Side-chain swaps in a minibinder against a ketosteroid isomerase-like enzyme

The target is a ketosteroid isomerase-like enzyme from Pseudomonadota. The site spans a helix face, several strands and the adjoining loops, and mixes nonpolar surface with charged side chains.

Target sequence: MSTPLTASDLAALFDAFNRHDIDAVMAPFAEDCVFYTVAGEAEHGTRIEGREAIARAFTGVWTAMPDVQWADHSHFLSEDGTRGVSQWTFRATNPDGTRIEVQGADLFRIADGRIVEKQALRKQRPSIPAR

Starting binder, 72 residues: MKELGKLATEEDLKEAIEYVKKYMKENGISSDDKEKEAELLKEYFEERGYKGVQAFVDKKGNLILFRASDAA

Here is the predicted structure of the unmutated complex.
Amino acid sequence: MSTPLTASDLAALFDAFNRHDIDAVMAPFAEDCVFYTVAGEAEHGTRIEGREAIARAFTGVWTAMPDVQWADHSHFLSEDGTRGVSQWTFRATNPDGTRIEVQGADLFRIADGRIVEKQALRKQRPSIPAR
Amino acid sequence: MKELGKLATEEDLKEAIEYVKKYMKENGISSDDKEKEAELLKEYFEERGYKGVQAFVDKKGNLILFRASDAA
């Protein structure tokens, strides 16, 4: 019997994202989970399937943008607990020194207390000049 | 960085894949070596000015290719 995933669990997930702690991030993910990136060739961005591939993708984000943070995150679940939303402000510095500061959200599908889908969305905002 | 709409066009990606497959054939690298194909694709785009390119193969053999800034 699985423990329901809660809004507090989603908050802990983003605290883990902000610590760049891959084990804590991946803990709530199902084995056959799917991640959709914010941008890509398809209408859903880039589809990445499976815990291992998704972990490589998240680690890649931290490697490319070591200061990345999902700031001011807040979360809620659907009444039946099968859907979740996390809202945040994405803050990062590109390798050229320009900065990203943009609001976004993740849409989650949840089954058996685990994340089976994470779909990332961000507002379109031009990069901010370097300081 | 605002160059290259963060998205390689389908045409750009097709061109990159064809280039990499030709390179692999000419250098005796197996066409079934998906991980090497991914590595060469990352290099292809980096040589052309893209930054933060991630390229790898999932457990089903699908090529995963994106820029880190386009992920989350």
């Amino acid at each position: 019997m699985s423990t329901p995933l809660t809004a507090s669990d989603l908050a802990a997930l983003f605290d883990a994202f902000n610590r760049h702690d891959i084990d804590a991030v991946m803990a709530p993910f199902a084995e056959d989970c799917v991640f959709y990136t914010v941008a890509g060739e398809a209408e859903h961005g880039t589809r990445i399937e499976g815990r291992e591939a998704i972990a490589r993708a998240f680690t890649g984000v931290w490697t490319a943008m070591p200061d990345v943070q999902w700031a001011d995150h807040s979360h809620f679940l659907s009444e039946d607990g099968t859907r979740g939303v996390s809202q945040w402000t994405f803050r990062a510095t590109n390798p050229d020194g320009t900065r990203i500061e943009v609001q976004g959200a993740d849409l989650f599908r949840i089954a058996d207390g685990r994340i089976v889908e994470k779909q990332a969305l961000r507002k379109q905002r031009p990069s901010i000049p370097a300081r | 960085m605002k160059e290259l709409g963060k998205l390689a066009t389908e045409e750009d990606l097709k061109e990159a894949i064809e280039y990499v497959k030709k390179y692999m054939k000419e250098n005796g690298i197996s066409s079934d070596d998906k991980e090497k194909e991914a590595e060469l694709l990352k290099e292809y785009f980096e040589e052309r000015g893209y930054k933060g390119v991630q390229a790898f193969v999932d457990k089903k053999g699908n090529l995963i290719l994106f820029r880190a800034s386009d992920a989350a």

All structures here are computed, and each binding outcome is a prediction drawn from a modelled interface rather than a measurement. Swaps are always in the binder, and target residues are labelled as such.

Variant 1. If the binder takes on glutamate in place of Phe56 and tryptophan in place of Ala71, its engagement with the target is predicted to be severely impaired. In the starting design, Phe56 on the first strand rests against target Ala53, Arg56 and Ala57, while Ala71 in the C-terminal tail forms a backbone hydrogen bond with target Val38. The variant has no reliable bound arrangement. Either charge on the helix face or bulk in the tail could be responsible, and both swaps are dropped.

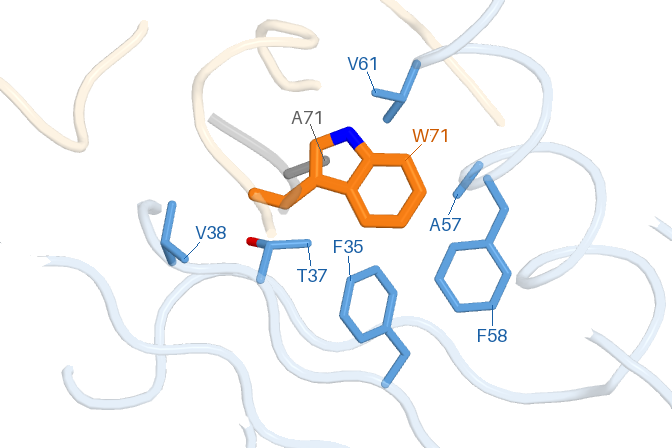
Tryptophan in place of Ala71 near target Phe35, Val38 and Val61, with the old side chain gray, the new one orange and target residues blue. Here and below, any dashes link polar atoms that lie close in one sampled model; the text follows the consensus of the predictions, so the two can differ.

Variant 2. With serine in place of Lys59 and asparagine in place of Ala72, predicted binding improves greatly over the starting design. Lys59 has no lasting contact, whereas Ser59 hydrogen-bonds to the backbone of target Glu49. Ala72 touches target Trp70; Asn72 instead lies against target Val38, Trp88 and Phe90 and hydrogen-bonds to target Lys118 and Arg122. Binder Leu4 and Lys6 also gain contacts. The compact polar residues appear to anchor two separate places, and both are carried forward.

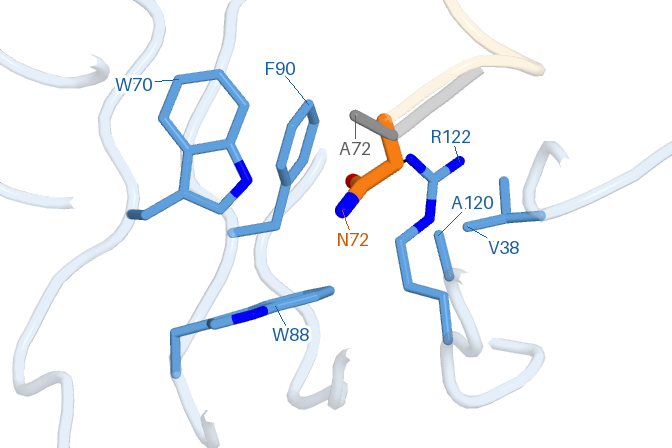
Asparagine in place of Ala72, among target Val38, Trp70, Trp88, Phe90 and Arg122.

Variant 3. Histidine in place of Lys6 and asparagine in place of Ala71 give a large loss of predicted affinity. Beforehand, Lys6 in the N-terminal loop touches target Glu41 and Ala71 bonds to target Val38. The variant cannot be placed with confidence, so its contacts offer no explanation, and it is discarded.

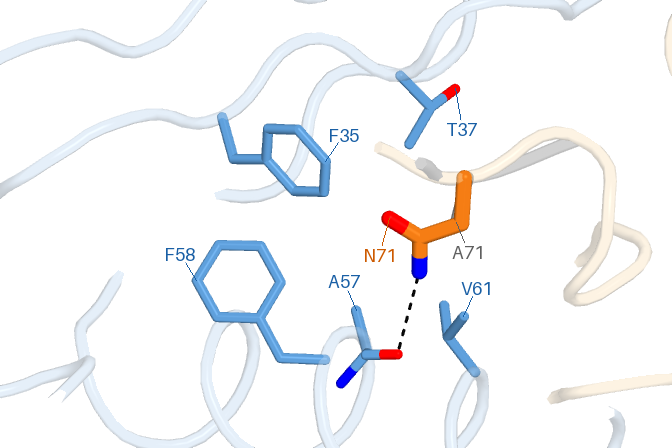
Asparagine in place of Ala71, near target Phe35, Thr37, Phe58 and Val61.

Variant 4. Against the best design so far, arginine in place of Lys2 and leucine in place of Glu35 sharply lower predicted affinity. Lys2 forms a salt bridge with target Asp96, and Glu35, on the second helix, forms one with target Arg56. Neither replacement keeps a stable contact, and binder Asp70 loses its backbone bond to target Ala39. Lost charge pairing is a plausible cause, although arginine itself remains positive. Neither swap is kept.

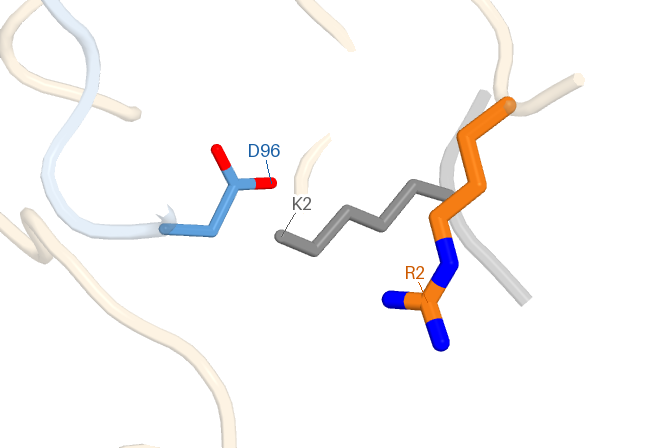
Arginine in place of Lys2, with target Asp96.

Variant 5. Predicted binding with arginine in place of Ser59 and tyrosine in place of Ala71 worsens greatly. The original residues bond to the backbone of target Glu49 and Val38, respectively, and no dependable complex emerges without them. Larger side chains may obstruct these close approaches. The best design so far stands.

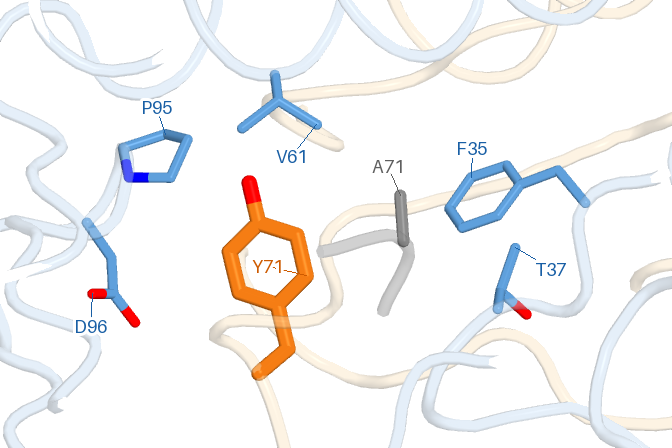
Tyrosine in place of Ala71, laid onto the earlier design's pose near target Phe35, Thr37 and Val61.

Variant 6. If methionine is put in place of Phe56, glycine in place of Ala68 and glutamate in place of Ala71, the binder is expected to bind far worse. Before the swaps, Phe56 covers target Ile48 and the helix face, Ala68 grazes that helix, and Ala71 bonds to target Val38. The variant's position is uncertain, the three effects cannot be separated, and all three swaps are dropped.

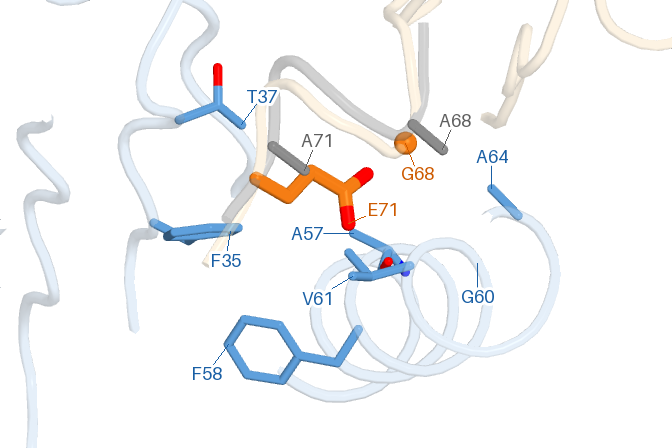
Glutamate in place of Ala71 and glycine in place of Ala68, near target Phe35, Phe58, Val61 and Ala64.

Variant 7. If the binder takes on arginine in place of Lys21 and methionine in place of both Gln54 and Phe66, its predicted engagement is enhanced. Met54 keeps the contact with target Gly60 and adds target Ala57, plausibly because a nonpolar chain suits these small helix residues. On the second strand, Met66 touches target Thr37, whereas Phe66 touches target Ile48 and Ala57. Position 21 stays off the interface. The N-terminal loop also trades contacts around target Ala39 and Glu41 for ones with target Asn94 to Asp96, including a backbone bond from binder Gly5 to target Pro95. All three swaps are carried forward, with no single one credited.

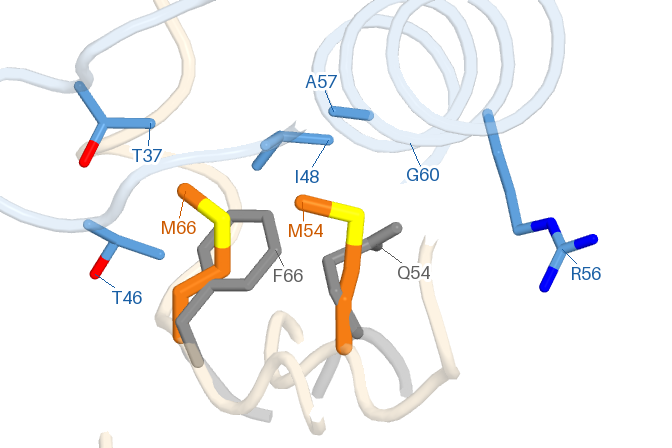
Methionine in place of Phe66 and Gln54, with target Thr37, Ile48, Ala57 and Gly60.

Variant 8. With isoleucine in place of Lys51 and phenylalanine in place of Ala68, modelled binding deteriorates sharply relative to the best design so far. Ile51 retains the contact with target Pro95, and Phe68 presses on target Gly60 and Ala64, which alanine only brushes. However, binder Gly5 loses its bond to target Pro95. The added ring may nudge the binder out of register. Both swaps are dropped.

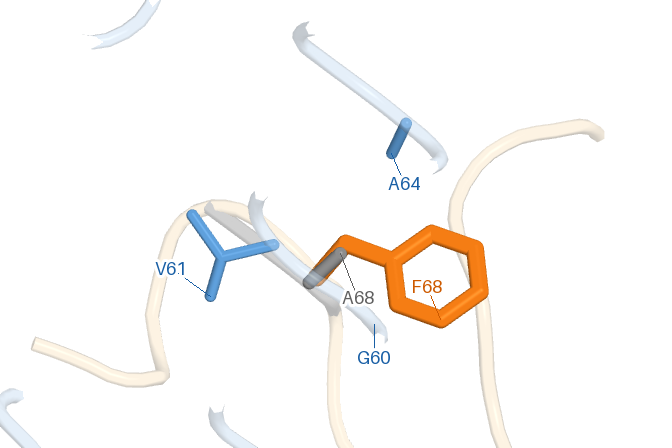
Phenylalanine in place of Ala68, beside target Gly60, Val61 and Ala64.

Variant 9. Leucine in place of Lys51 and isoleucine in place of Phe56 leave predicted affinity about level. Leu51 still meets target Pro95, and Ile56 covers target Ala53, Arg56 and Ala57 without reaching target Ile48. An aromatic ring therefore seems dispensable at 56. The tolerance at 51 also points tentatively to Phe68 as the problem in variant 8. Neither swap is adopted.

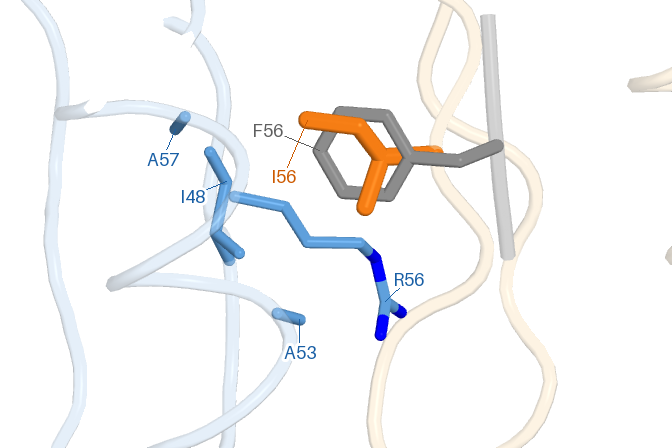
Isoleucine in place of Phe56, with target Ile48, Ala53, Arg56 and Ala57.

Variant 10. With the best design so far as the baseline, valine in place of Leu7 and leucine in place of Lys60 keep predicted affinity about the same. The shorter Val7 holds target Pro95 and Asp96 but loses target Asn94, while Leu60 lies against target Glu49 as lysine does. The tail gains backbone bonds to target Val38 and Ala39 and loses polar contacts with target Arg122, perhaps an even trade. The swaps are not retained.

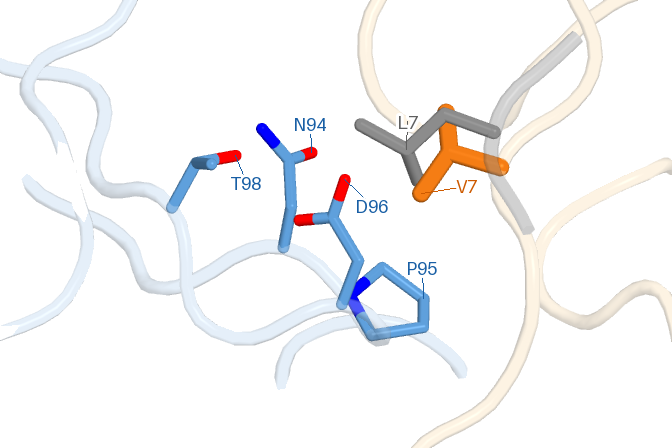
Valine in place of Leu7, near target Asn94, Pro95 and Asp96.

Variant 11. Computed binding with tryptophan in place of Ile64, glutamate in place of Ser69 and valine in place of Asn72 worsens. Trp64 adds target Arg47 to the contacts with target Thr46 and Ile48, while Glu69 loses serine's contact with target Met65. Val72 sits among nonpolar residues, including target Phe35, Phe58 and Trp70, but lacks the bond to target Lys118. Extra nonpolar contact apparently fails to repay the losses, and the variant is set aside.

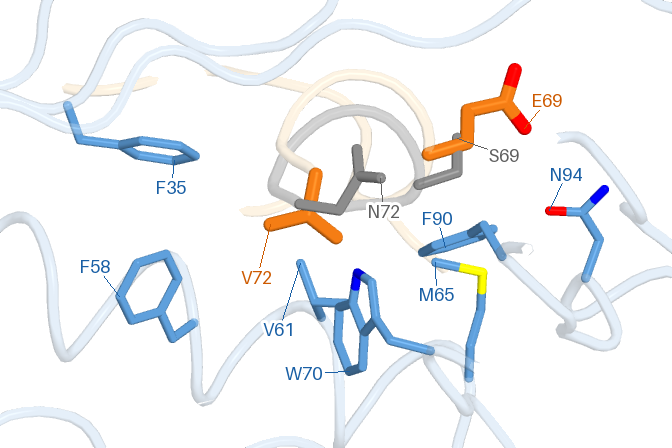
Valine in place of Asn72 and glutamate in place of Ser69, with target Phe35, Phe58, Met65, Trp70 and Phe90.

Variant 12. If lysine is put in place of Leu7 and leucine in place of Met66, the binder is expected to bind about equally well. Lys7 touches target Asn94 and Asp96 but no longer target Pro95, and Leu66 preserves the contact with target Thr37. Both positions seem to allow some variety. The best design so far is unchanged.

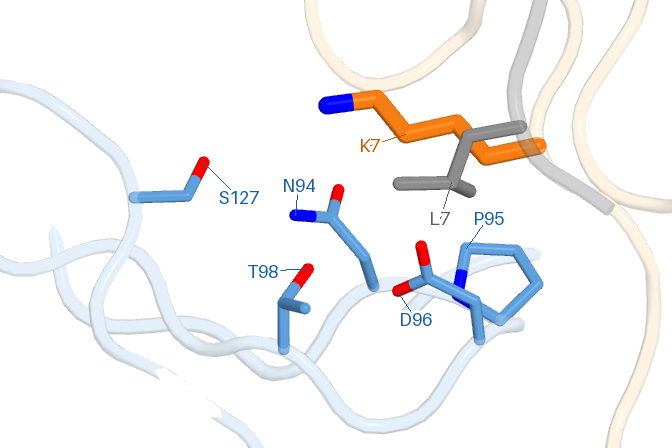
Lysine in place of Leu7, near target Asn94, Pro95 and Asp96.

Variant 13. If the binder takes on phenylalanine in place of Leu7, glycine in place of Asp58 and leucine in place of Asp70, its predicted engagement is severely impaired. Phe7 retains only target Asp96. Gly58 loses aspartate's hydrogen bond to the backbone of target Glu49, and neighbouring binder Ser59 loses its backbone pairing there. Leu70 bonds to the backbone of target Val38 and Ala39 but cannot form aspartate's salt bridge with target Arg122. Loosened polar anchors may explain the decline, and none of the swaps is kept.

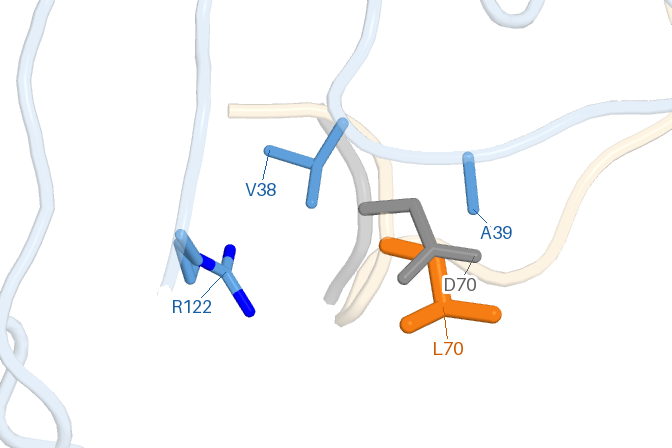
Leucine in place of Asp70, with target Val38, Ala39 and Arg122.

Variant 14. With histidine in place of Phe56, leucine in place of Lys60 and arginine in place of Ala71, predicted binding deteriorates greatly. No trustworthy bound structure results, and the variant is dropped. Leu60 is tolerated beside target Glu49 in variant 10, which casts suspicion on the other swaps. Histidine brings polarity to the helix face, and Ala71 lightly contacts target Phe35, Phe58 and Val61, surroundings that probably suit arginine poorly.

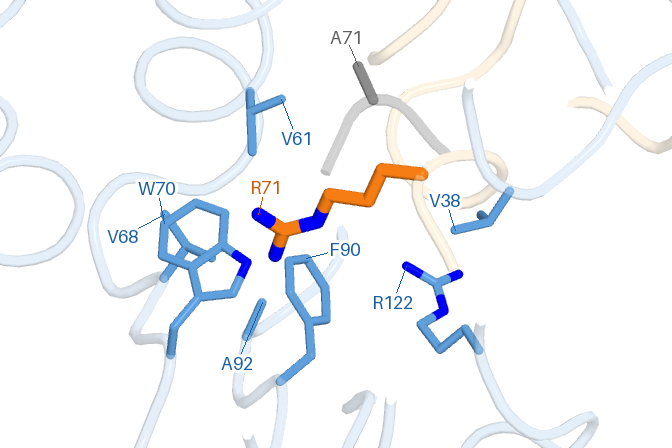
Arginine in place of Ala71, laid onto the earlier design's pose near target Val38, Trp70, Phe90 and Arg122.

Variant 15. Aspartate in place of Glu10 and threonine in place of Val57 give a gain in predicted affinity. Glu10, on the first helix, lies near the like-charged target Glu41; the shorter Asp10 makes no lasting contact and may ease that repulsion. Thr57, like valine, only skims the target helix. Binder Asp70 and Ala71 gain backbone bonds to target Ala39 and Val38, respectively, though Asp70 gives up its salt bridge with target Arg122. Binder Asn72 exchanges target Trp70 for Trp88. Both swaps are carried forward, their separate contributions unresolved.

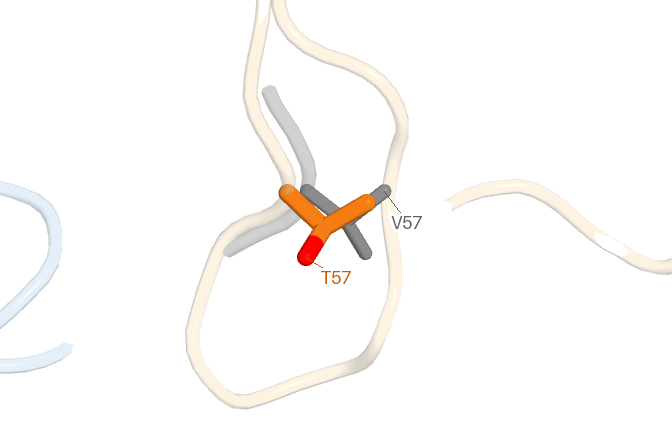
Threonine in place of Val57, with no target residue close enough to be drawn.

Variant 16. Against the best design so far, arginine in place of Ser69, glycine in place of Asp70 and tyrosine in place of Asn72 greatly lower predicted affinity. Positions 69 and 70 keep their backbone bonds, though Gly70 no longer rests against target Ala39. Tyr72 touches only target Trp70, losing asparagine's contacts with target Val38, Trp88, Phe90, Lys118 and Arg122. The ring may be too large for that niche, and glycine may loosen the tail. The variant is discarded.

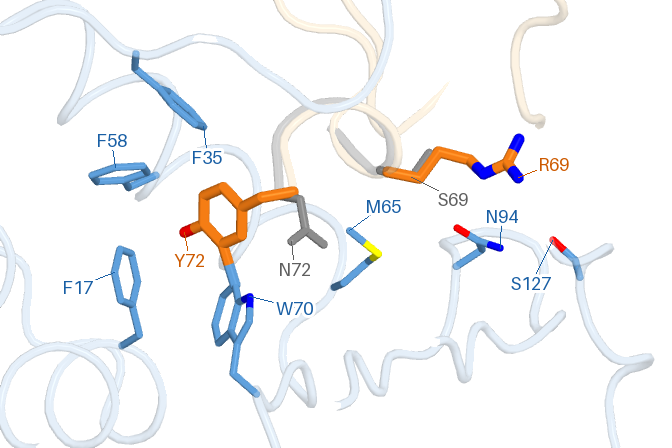
Tyrosine in place of Asn72 and arginine in place of Ser69, with target Phe35, Phe58, Met65 and Trp70.

Variant 17. Modelled binding with asparagine in place of Phe56 and glutamate in place of Asp58 worsens greatly. The original pair covers target Ile48, Glu49 and the helix face, whereas the variant finds no convincing placement. A small polar amide probably replaces the ring's nonpolar surface poorly, though glutamate may contribute. Neither swap is kept.

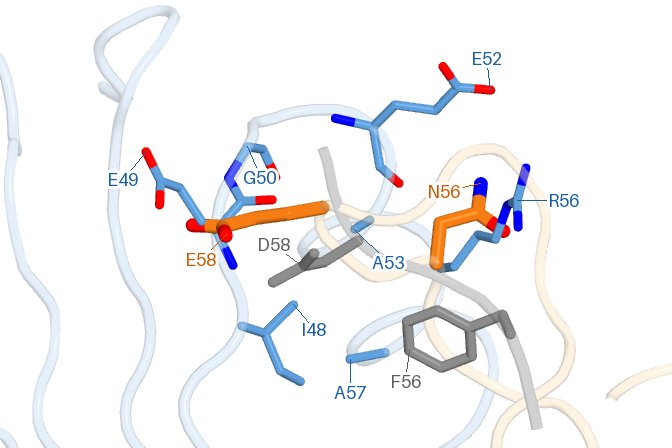
Asparagine in place of Phe56 and glutamate in place of Asp58, laid onto the earlier design's pose near target Ile48, Glu49, Ala53 and Arg56.

Variant 18. If arginine is put in place of Gly5 and glutamate in place of Asp58, the binder is predicted to bind worse. Arg5 touches target Pro95 but loses glycine's backbone bond to it. Glu58 keeps the hydrogen bond to target Glu49 while bringing the two negative charges close, and the tail loses backbone bonds to target Val38 and Ala39. Because a complex still forms with Glu58, Asn56 is the likelier cause of the larger loss in variant 17. Both swaps are dropped.

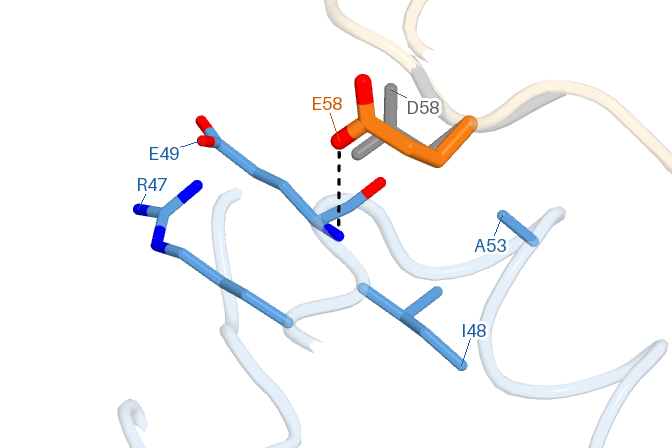
Glutamate in place of Asp58, with target Arg47, Ile48, Glu49 and Ala53.

The best design overall is variant 15, which carries Asp10, Arg21, Met54, Thr57, Ser59, Met66 and Asn72. It is predicted to bind far better than the starting design, and its interface is modelled with confidence.

Final sequence: MKELGKLATDEDLKEAIEYVRKYMKENGISSDDKEKEAELLKEYFEERGYKGVMAFTDSKGNLILMRASDAN

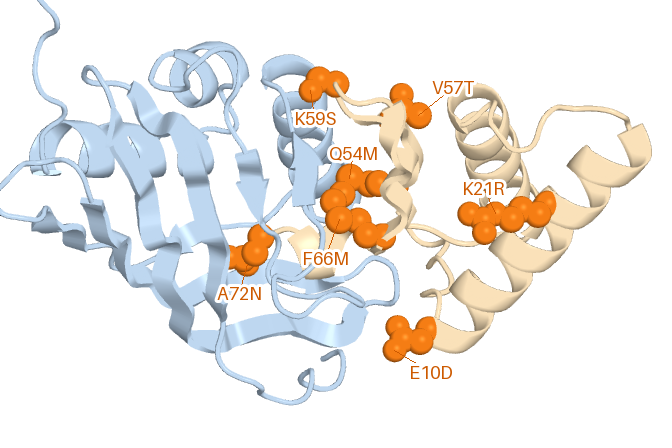
The whole final complex, with the target pale blue, the binder pale orange and side chains that differ from the start as orange spheres.

The predictions favor nonpolar side chains at binder positions 54, 56, 64 and 66, covering the target helix face and target Thr37, Thr46 and Ile48. Phenylalanine or isoleucine serves at 56, and methionine or leucine at 66. They favor short polar residues, Asp58 and Ser59, against the backbone of target Glu49, and Gly5 with a more permissive position 7 along the loop around target Pro95. The preferred tail is compact: Ser69 bonds to target Arg122, Asp70 and Ala71 pair with the backbone around target Val38, and Asn72 combines contact with aromatic residues and hydrogen bonds to target Lys118 and Arg122. The predictions disfavor anything tried in place of alanine at 71, large rings at 68 or 72, polar residues at 56, glycine or glutamate at 58, and acidic groups close to target Glu41. Because every variant combines swaps, each of these single-position preferences remains an inference.